# Side-chain swaps in an antibody Fv modelled against riboflavin kinase

The starting design is an antibody Fv that sits on riboflavin kinase mainly through its heavy-chain CDR3, which spans a short helix and a neighbouring strand.

Target: MGGENIVLDGIVTTGSKEGAFFMSLEPYIIAMKEKLGFTPFKGTLNLKVDNQQAQNFISLLQLITIDGFKKGIKKFGEVKCYPCKIKEIPCAIIIPEFTCYGPDIAEVIAEVNLRKTLSLKDGDKITIEK

Starting design: VH: QVQLQQPGAEVVKPGASVRLSCKASGYLFRKYILNWVKQRPGQGLEWIGNIDLETGNTNHNEKFKSKATLTADTSSSTAYMQLSSLTSDDSAVYYCARTFKGIYFMFYWGQGTTLTVSS VL: DVQMTQSPASLSVSVGETVTITCRASENIDDDIAWYQQKQGKSPQLLVYAADETAAGVPSRFSGSGSGTQYSLKINSLQSEDFGSYYCQHEGEKYTTFGSGTKLEIK

Folding the sequences together gives this model.
């Protein structure tokens, strides 16, 4: 794409057990393998991002939707996935239907543990690429 | 990391009221349900009620309907439970616990506040 | 309101034994039941939800089962860290109830 890198810059922030819990749910795992091409690591990398930069960046990505499902009265929402890369590692930015995050947090999944693989800690800067 | 922060202990006199707090920290504080749970020494867990932090709607265990008042301040990410007309039966540990919207088990728990009602 | 009748109230068992704790609901709850472990002085922690779904990070020796009004939590090959109290919970949309609890003690 032309002479300009289109990227999303972020600052690694505190993760939660929530990401690990949801990435362990079999219906999501199976659908993500089929639609994204990888089985997600049971956790997410959370990045503090600039709202406008994130919106602009995501608008350039392919949308892949993972269907929601029900278990008893529990409703597990759909997950919008936007494939991307971090240092050539295949990733996706995810936006769950019932996310508790605002637009200034990007939740990222990958097949590997991104924190461990990239030796990341809270406060580190990282860049997401198309 | 998400934490539900509660004061460790409160000591109050019979007949008084107390307001217990549960402050959420981290980036996960929109669109969830907060629950309050009572546990007397050596006893089991007893659900008091919940509050939808988005709407302010509450539900109560009938036993606690007149005892407990549930409120929240979304700007400070803090939920409150006021307990009125305190007696020794109200001496207990009180937990706050969070569910996800659409999911009804309690995934995050505070450390609990030990309330002692004594003369 | 759904009443949850939990049994037994306590068990004295040895490491390596298999334990089963039961909850009976006063009406059909369609697998909307969760199980919690509480170690002394600590907050409860989720073990199982939806009757048979083990939460992330919970050892495979824990399993839930049942349907309708009858549900169980099973602990295979008990470990020393498993001693404590266990509670079932009806996963209700507006209202919820806990079972009375089961205290698991070392023999």
């Amino acid at each position: 794409m032309g002479g300009e890198n289109i990227v999303l810059d972020g600052i690694v922030t505190t993760g939660s057990k929530e990401g690990a819990f949801f990435m362990s749910l079999e219906p999501y795992i199976i659908a993500m393998k089929e639609k994204l091409g990888f089985t997600p690591f049971k956790g997410t990398l959370n990045l503090k991002v600039d709202n406008q930069q994130a919106q602009n960046f995501i608008s350039l990505l392919q949308l892949i939707t993972i269907d929601g499902f029900k278990k008893g009265i529990k409703k597990f929402g759909e997950v919008k996935c936007y494939p991307c890369k971090i240092k050539e590692i295949p990733c996706a930015i995810i936006i769950p239907e019932f996310t508790c995050y605002g637009p200034d947090i990007a939740e990222v999944i990958a097949e590997v543990n991104l924190r461990k693989t990239l030796s990341l800690k809270d406060g580190d800067k990282i860049t997401i690429e198309k | 990391q998400v934490q539900l922060q509660q004061p460790g202990a409160e000591v109050v006199k019979p007949g008084a009221s107390v307001r217990l707090s549960c402050k959420a920290s981290g980036y996960l504080f929109r669109k969830y349900i907060l629950n309050w749970v009572k546990q007397r020494p050596g006893q089991g867990l007893e659900w008091i009620g919940n509050i939808d932090l988005e709407t302010g709607n509450t539900n109560h265990n009938e036993k606690f309907k007149s005892k407990a008042t549930l409120t929240a301040d979304t700007s400070s990410s803090t939920a409150y439970m006021q307990l009125s007309s305190l007696t020794s039966d109200d001496s207990a540990v009180y937990y706050c616990a969070r569910t996800f919207k659409g999911i009804y088990f309690m995934f995050y728990w505070g450390q609990g506040t030990t309330l002692t009602v004594s003369s | 309101d759904v009443q949850m009748t939990q049994s037994p109230a306590s068990l004295s068992v040895s490491v390596g034994e298999t334990v089963t704790i039961t909850c009976r609901a006063s009406e059909n709850i369609d697998d909307d039941i969760a199980w919690y472990q509480q170690k002394q002085g600590k907050s409860p922690q989720l073990l199982v939800y939806a009757a048979d779904e083990t939460a992330a990070g919970v050892p495979s020796r824990f399993s839930g089962s049942g349907s309708g009004t009858q549900y169980s939590l099973k602990i295979n090959s008990l470990q020393s860290e498993d001693f404590g109290s266990y509670y079932c919970q009806h996963e209700g949309e507006k209202y919820t109830t806990f079972g009375s609890g089961t205290k698991l003690e070392i023999k």

Binder residues carry the prefix H: (heavy) or L: (light), and target residues carry none. Numbering is sequential along each chain rather than by an antibody scheme. All structures and outcomes are computed predictions, untested by experiment.

H:F100, H:I103, H:F105 and H:F107 cover a patch that includes F21, F22 and F76. H:R98 pairs with E18, while the light chain presents acidic side chains to K71 and K74. Each variant is built on, and compared with, the best design so far, called the incumbent.

## 1. H:G102P + H:I103L + L:G92I

H:G102 forms a main-chain hydrogen bond with K75, H:I103 rests against F22, K74 and F76, and L:G92 grazes I73. Per the model, these swaps probably impair recognition severely, and no reliable pose emerges. Proline lacks an amide hydrogen and restricts the backbone, which could disrupt the K75 pairing, although any of the swaps may be responsible.

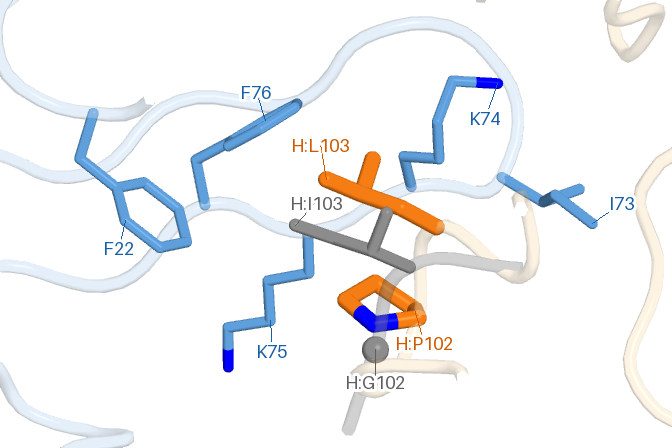
H:I103L and H:G102P, overlaid on the earlier pose near F22, K74, K75 and F76, with old side chains gray, new ones orange and target residues blue. Throughout, dashed lines are the polar contacts of just the one model drawn; the discussion ignores those that don't recur across predictions.

## 2. L:G92Y

Here only L:G92, at the edge of I73, changes. The computed verdict is a greatly impaired binder that cannot be placed with confidence. Since the glycine makes so little contact, its value may lie in its small size or backbone freedom.

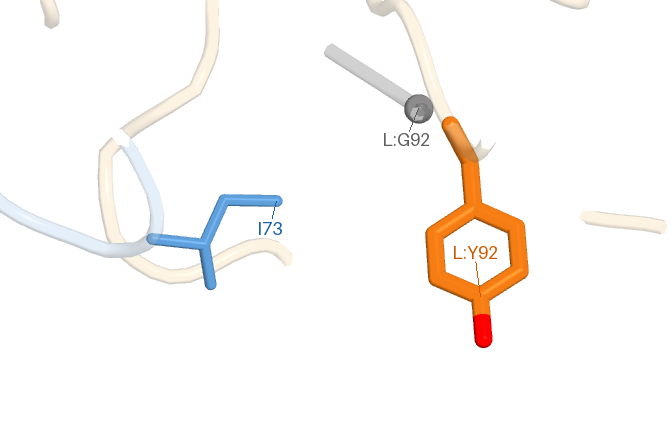
L:G92Y beside target I73.

## 3. H:L28T + L:D32N

H:L28 lies against target Y101. L:D32 packs against I73, hydrogen-bonds to its backbone and forms a salt bridge with K74. The pair sharply lowers predicted affinity and leaves the pose uncertain. Asparagine keeps aspartate's shape without its charge, so a lost salt bridge is plausible, but threonine also offers Y101 less nonpolar surface.

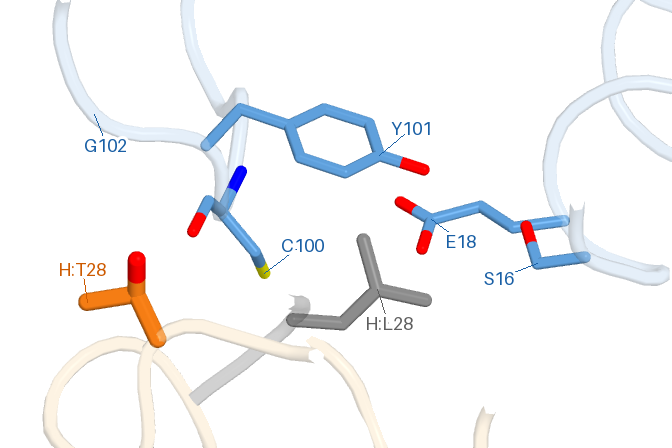
H:L28T, overlaid on the earlier pose near target C100, Y101 and G102.

## 4. H:K31R + H:Y104M

H:K31 brushes target C100, and H:Y104 leans on I73 and K74. In the predictions this variant falls far short of the incumbent, with no dependable binding geometry. The first swap preserves charge, so suspicion falls more on trading a rigid ring for flexible methionine.

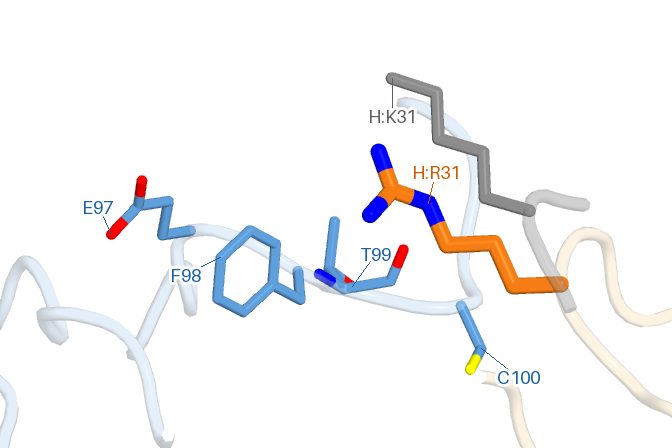
H:K31R near target E97, F98, T99 and C100.

## 5. H:F100L + L:D32L + L:G92Q

H:F100 contacts E18 and F22, L:D32 holds I73 and K74, and L:G92 just reaches I73. Checked computationally, the set looks like a major downgrade, and the complex is poorly defined. Leucine cannot reproduce the aspartate's polar bonds, and L:G92 again acquires a side chain. The effect of H:F100L cannot be separated from these.

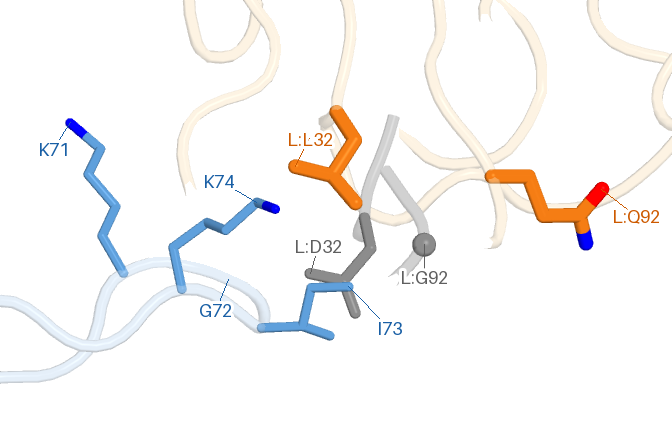
L:D32L and L:G92Q near target K71, G72, I73 and K74.

## 6. H:Y104G

This swap removes the ring that lies on I73 and K74. Predicted binding is greatly diminished, and no trustworthy pose remains. Glycine probably both forfeits the packing and loosens the loop.

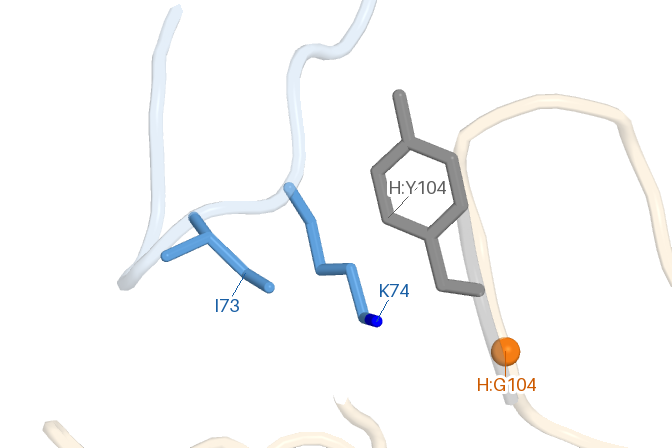
H:Y104G beside target I73 and K74.

## 7. H:L28A + H:Y104H + H:F105A

The original residues touch target Y101 (H:L28), I73 and K74 (H:Y104), and F21 and K74 (H:F105). The model suggests that recognition suffers badly, and it settles on no clear arrangement. Every swap shrinks a contacting side chain, so lost packing is a likely cause, though its share at each site is unknown.

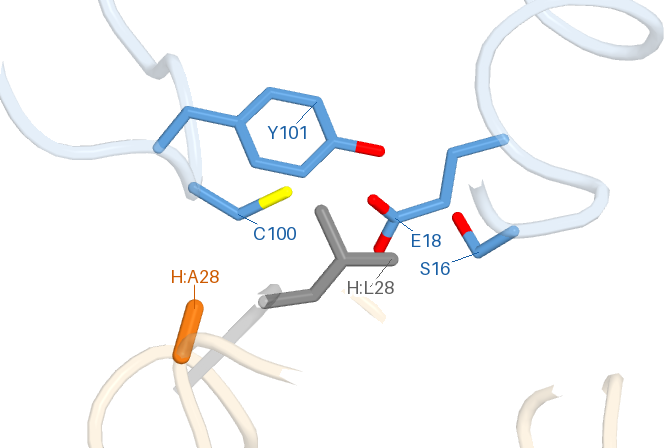
H:L28A near target S16, E18, C100 and Y101.

## 8. H:K101E

H:K101 makes only marginal contact with K75. The predicted verdict is a roughly equivalent binder, and the starting design remains the incumbent. The glutamate lies against target F98. Elsewhere, H:L28 gains contact with target G102 and L:A50 with K74, while H:Y108 loses its hydrogen bond to K17. Charge at this position appears to matter little.

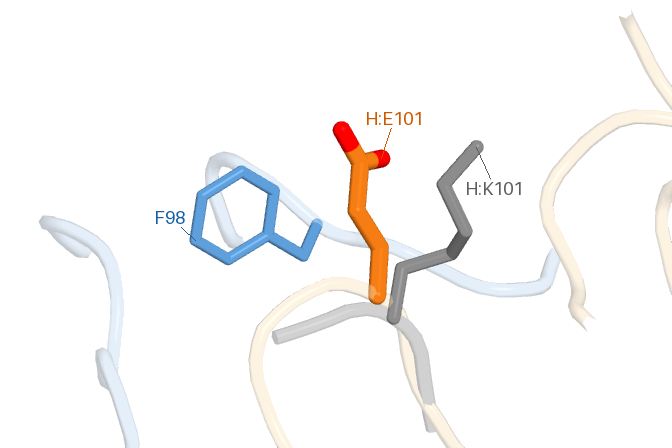
H:K101E beside target F98.

## 9. H:M106F + L:Y49G

H:M106 has no persistent target contact, whereas the framework residue L:Y49 packs against F21 and K74. Together the swaps raise predicted affinity, and both are carried forward.

Neither new residue touches the target consistently. However, L:A50 gains a backbone hydrogen bond to K71 and contact with K74, and H:F100 reaches target C100. H:Y108 gives up its hydrogen bond to E18, and L:E53 its packing on K71. Removing the tyrosine may let light-chain CDR2 settle closer, but H:M106F could also contribute indirectly.

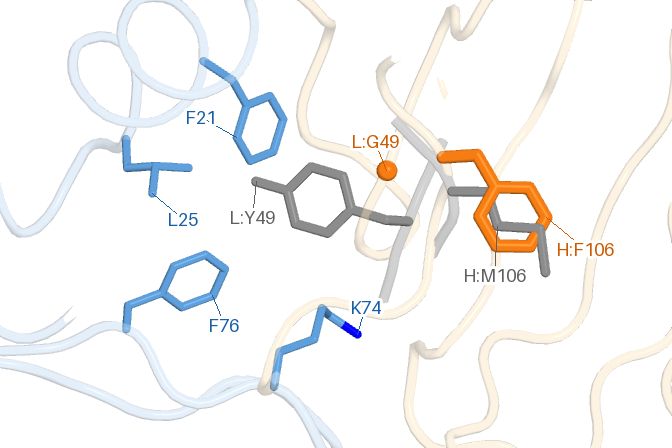
L:Y49G and H:M106F near target F21, L25, K74 and F76.

## 10. H:F100Q

H:F100 now touches target E18, F22 and C100. The glutamine variant outperforms the incumbent in the model and replaces it. It keeps the F22 and C100 contacts and drops the one with E18. A slimmer, polar side chain may be easier to accommodate beside that carboxylate, although no new bond explains the gain.

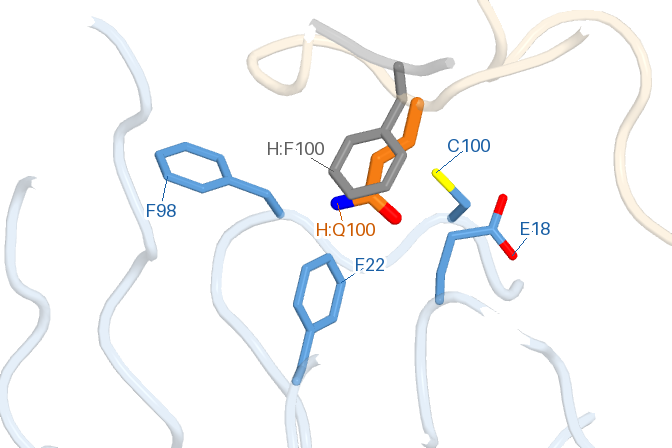
H:F100Q among target E18, F22, F98 and C100.

## 11. L:G49Y

L:G49 only skims F21, and this swap restores the original tyrosine. By computation, it looks like a large downgrade. The ring again covers F21 and K74, L:A55 and L:A56 reach F21, and H:Q100 meets target F98. Meanwhile H:K31, H:Y108 and L:D32 lose their packing on target C100, K17 and G72, respectively. The bulk seems to shift the Fv into a poorer fit, which supports a real role for glycine in variant 9.

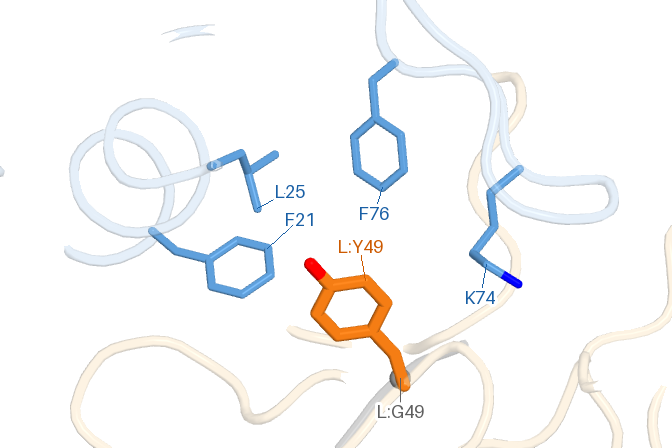
L:G49Y near target F21, L25, K74 and F76, with the old binder overlaid on the new pose.

## 12. H:Y104L + L:D30N

In the incumbent, H:Y104 rests on I73 and L:D30 on G72. Modelled binding is diminished by this pair. The leucine finds no stable contact, the asparagine scarcely reaches G72, and L:A50 leaves K74, although H:Q100 picks up E18. Tyrosine's length and flat face may be what I73 requires, in keeping with the earlier swaps there, but L:D30N could share the cost.

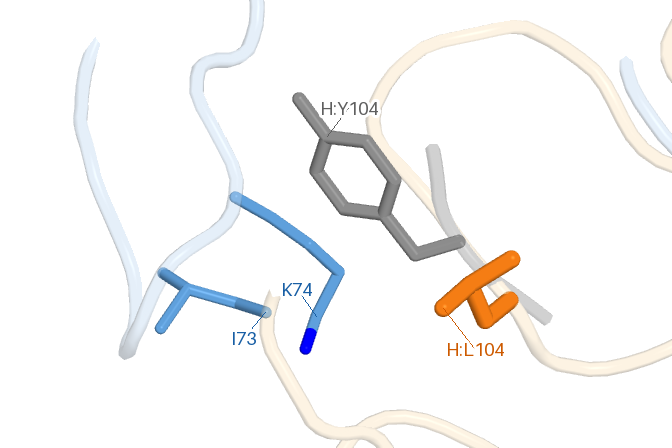
H:Y104L beside target I73 and K74.

## 13. H:Y27V

H:Y27 contacts target Y101 and I105. Per the model, valine probably leaves recognition intact, and the incumbent stays. The smaller side chain retains Y101 and loses I105, suggesting that the ring's extra reach adds little.

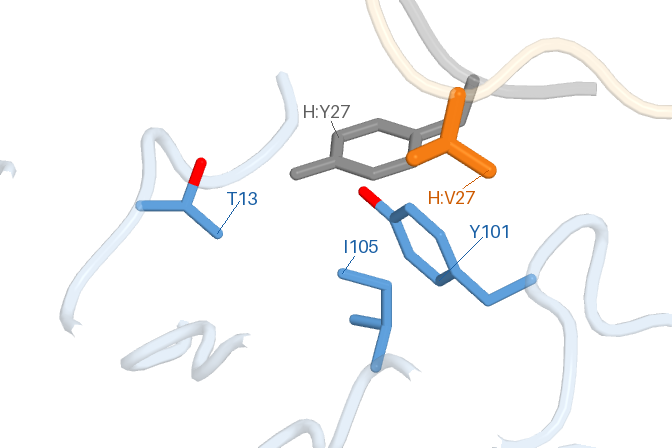
H:Y27V near target T13, Y101 and I105.

## 14. H:L28I + H:F105L + L:E53N

H:L28 now only grazes target C100 and G102, and H:F105 packs against F21 and K74. L:E53 lies on F21 and L25 and forms a salt bridge with K71. The computed verdict is an improved binder, which becomes the incumbent.

H:I28 packs against target Y101, H:L105 keeps both of its predecessor's partners, and L:N53 stays on F21 and L25 without the salt bridge. H:Q100 loses F22, and L:E91 loses its packing on K74 while keeping the charge pairing. Renewed Y101 contact or a neutral residue against a nonpolar patch could explain the gain, but no swap is isolated.

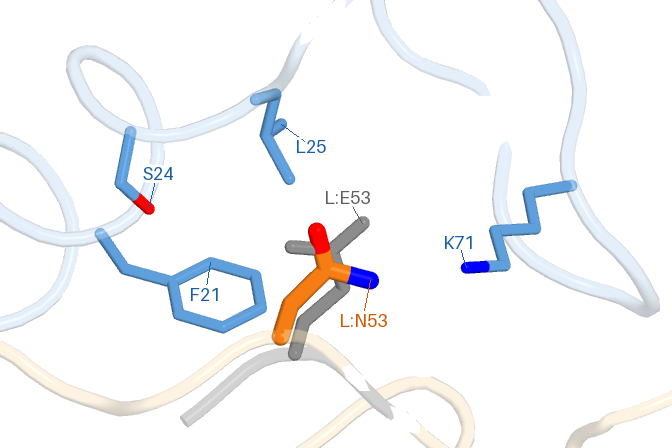
L:E53N near target F21, S24, L25 and K71.

## 15. H:L53P + L:N53E + L:E93A

H:L53 has no lasting target contact, L:N53 sits on F21 and L25, and L:E93 brushes I73. The combination lowers predicted affinity and is not kept. L:E53 restores the K71 salt bridge, L:A93 packs against I73 and H:Q100 regains F22, while H:P53 stays off the target. These added contacts do not explain the decline. Placing a charge against nonpolar residues may be costly, or proline may distort heavy-chain CDR2.

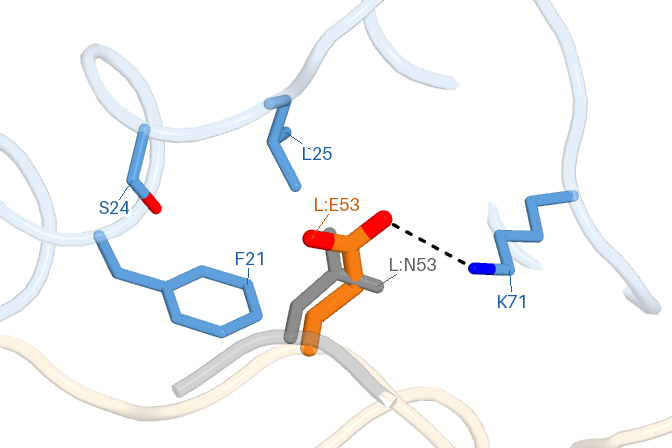
L:N53E near target F21, S24, L25 and K71.

## The resulting design and what the target favors

Variant 14 is the best overall, with a confidently modelled interface and a far better predicted standing than the start. It carries H:L28I + H:F100Q + H:F105L + H:M106F + L:Y49G + L:E53N.

Final design: VH: QVQLQQPGAEVVKPGASVRLSCKASGYIFRKYILNWVKQRPGQGLEWIGNIDLETGNTNHNEKFKSKATLTADTSSSTAYMQLSSLTSDDSAVYYCARTQKGIYLFFYWGQGTTLTVSS VL: DVQMTQSPASLSVSVGETVTITCRASENIDDDIAWYQQKQGKSPQLLVGAADNTAAGVPSRFSGSGSGTQYSLKINSLQSEDFGSYYCQHEGEKYTTFGSGTKLEIK

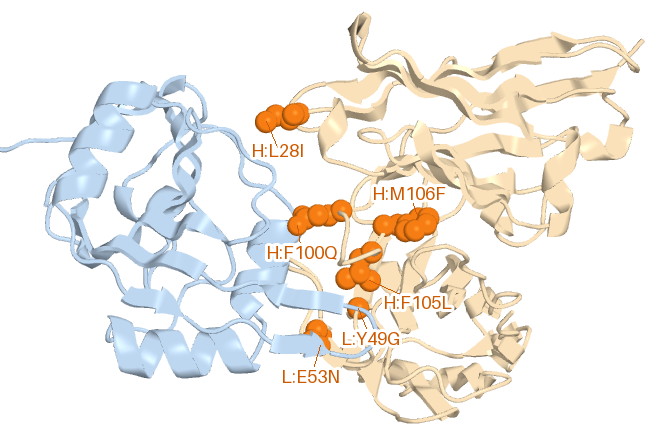
The final complex, with the target pale blue, the binder pale orange and side chains that differ from the start as orange spheres.

The predictions favor nonpolar side chains at H:103, H:105 and H:107 over F21, F22 and F76, with leucine sufficient at H:105. They favor tyrosine at H:104 against I73, and retain the H:G102 backbone pairing with K75. At the edge, H:I28 covers target Y101, and glutamine suits H:100 beside target C100 better than phenylalanine does.

Complementary charges surround this core: H:R98 meets E18, L:D32 and L:E91 meet K74, and L:D52 meets K71. A further salt bridge from L:53 appears dispensable, and H:27 and H:101 tolerate the swaps tried.

The clearest things to avoid are tyrosine in place of glycine at L:49 or L:92, and loss of the H:104 side chain. Replacing L:D32 or putting proline at H:102 also looks risky, though both were tried only alongside other swaps.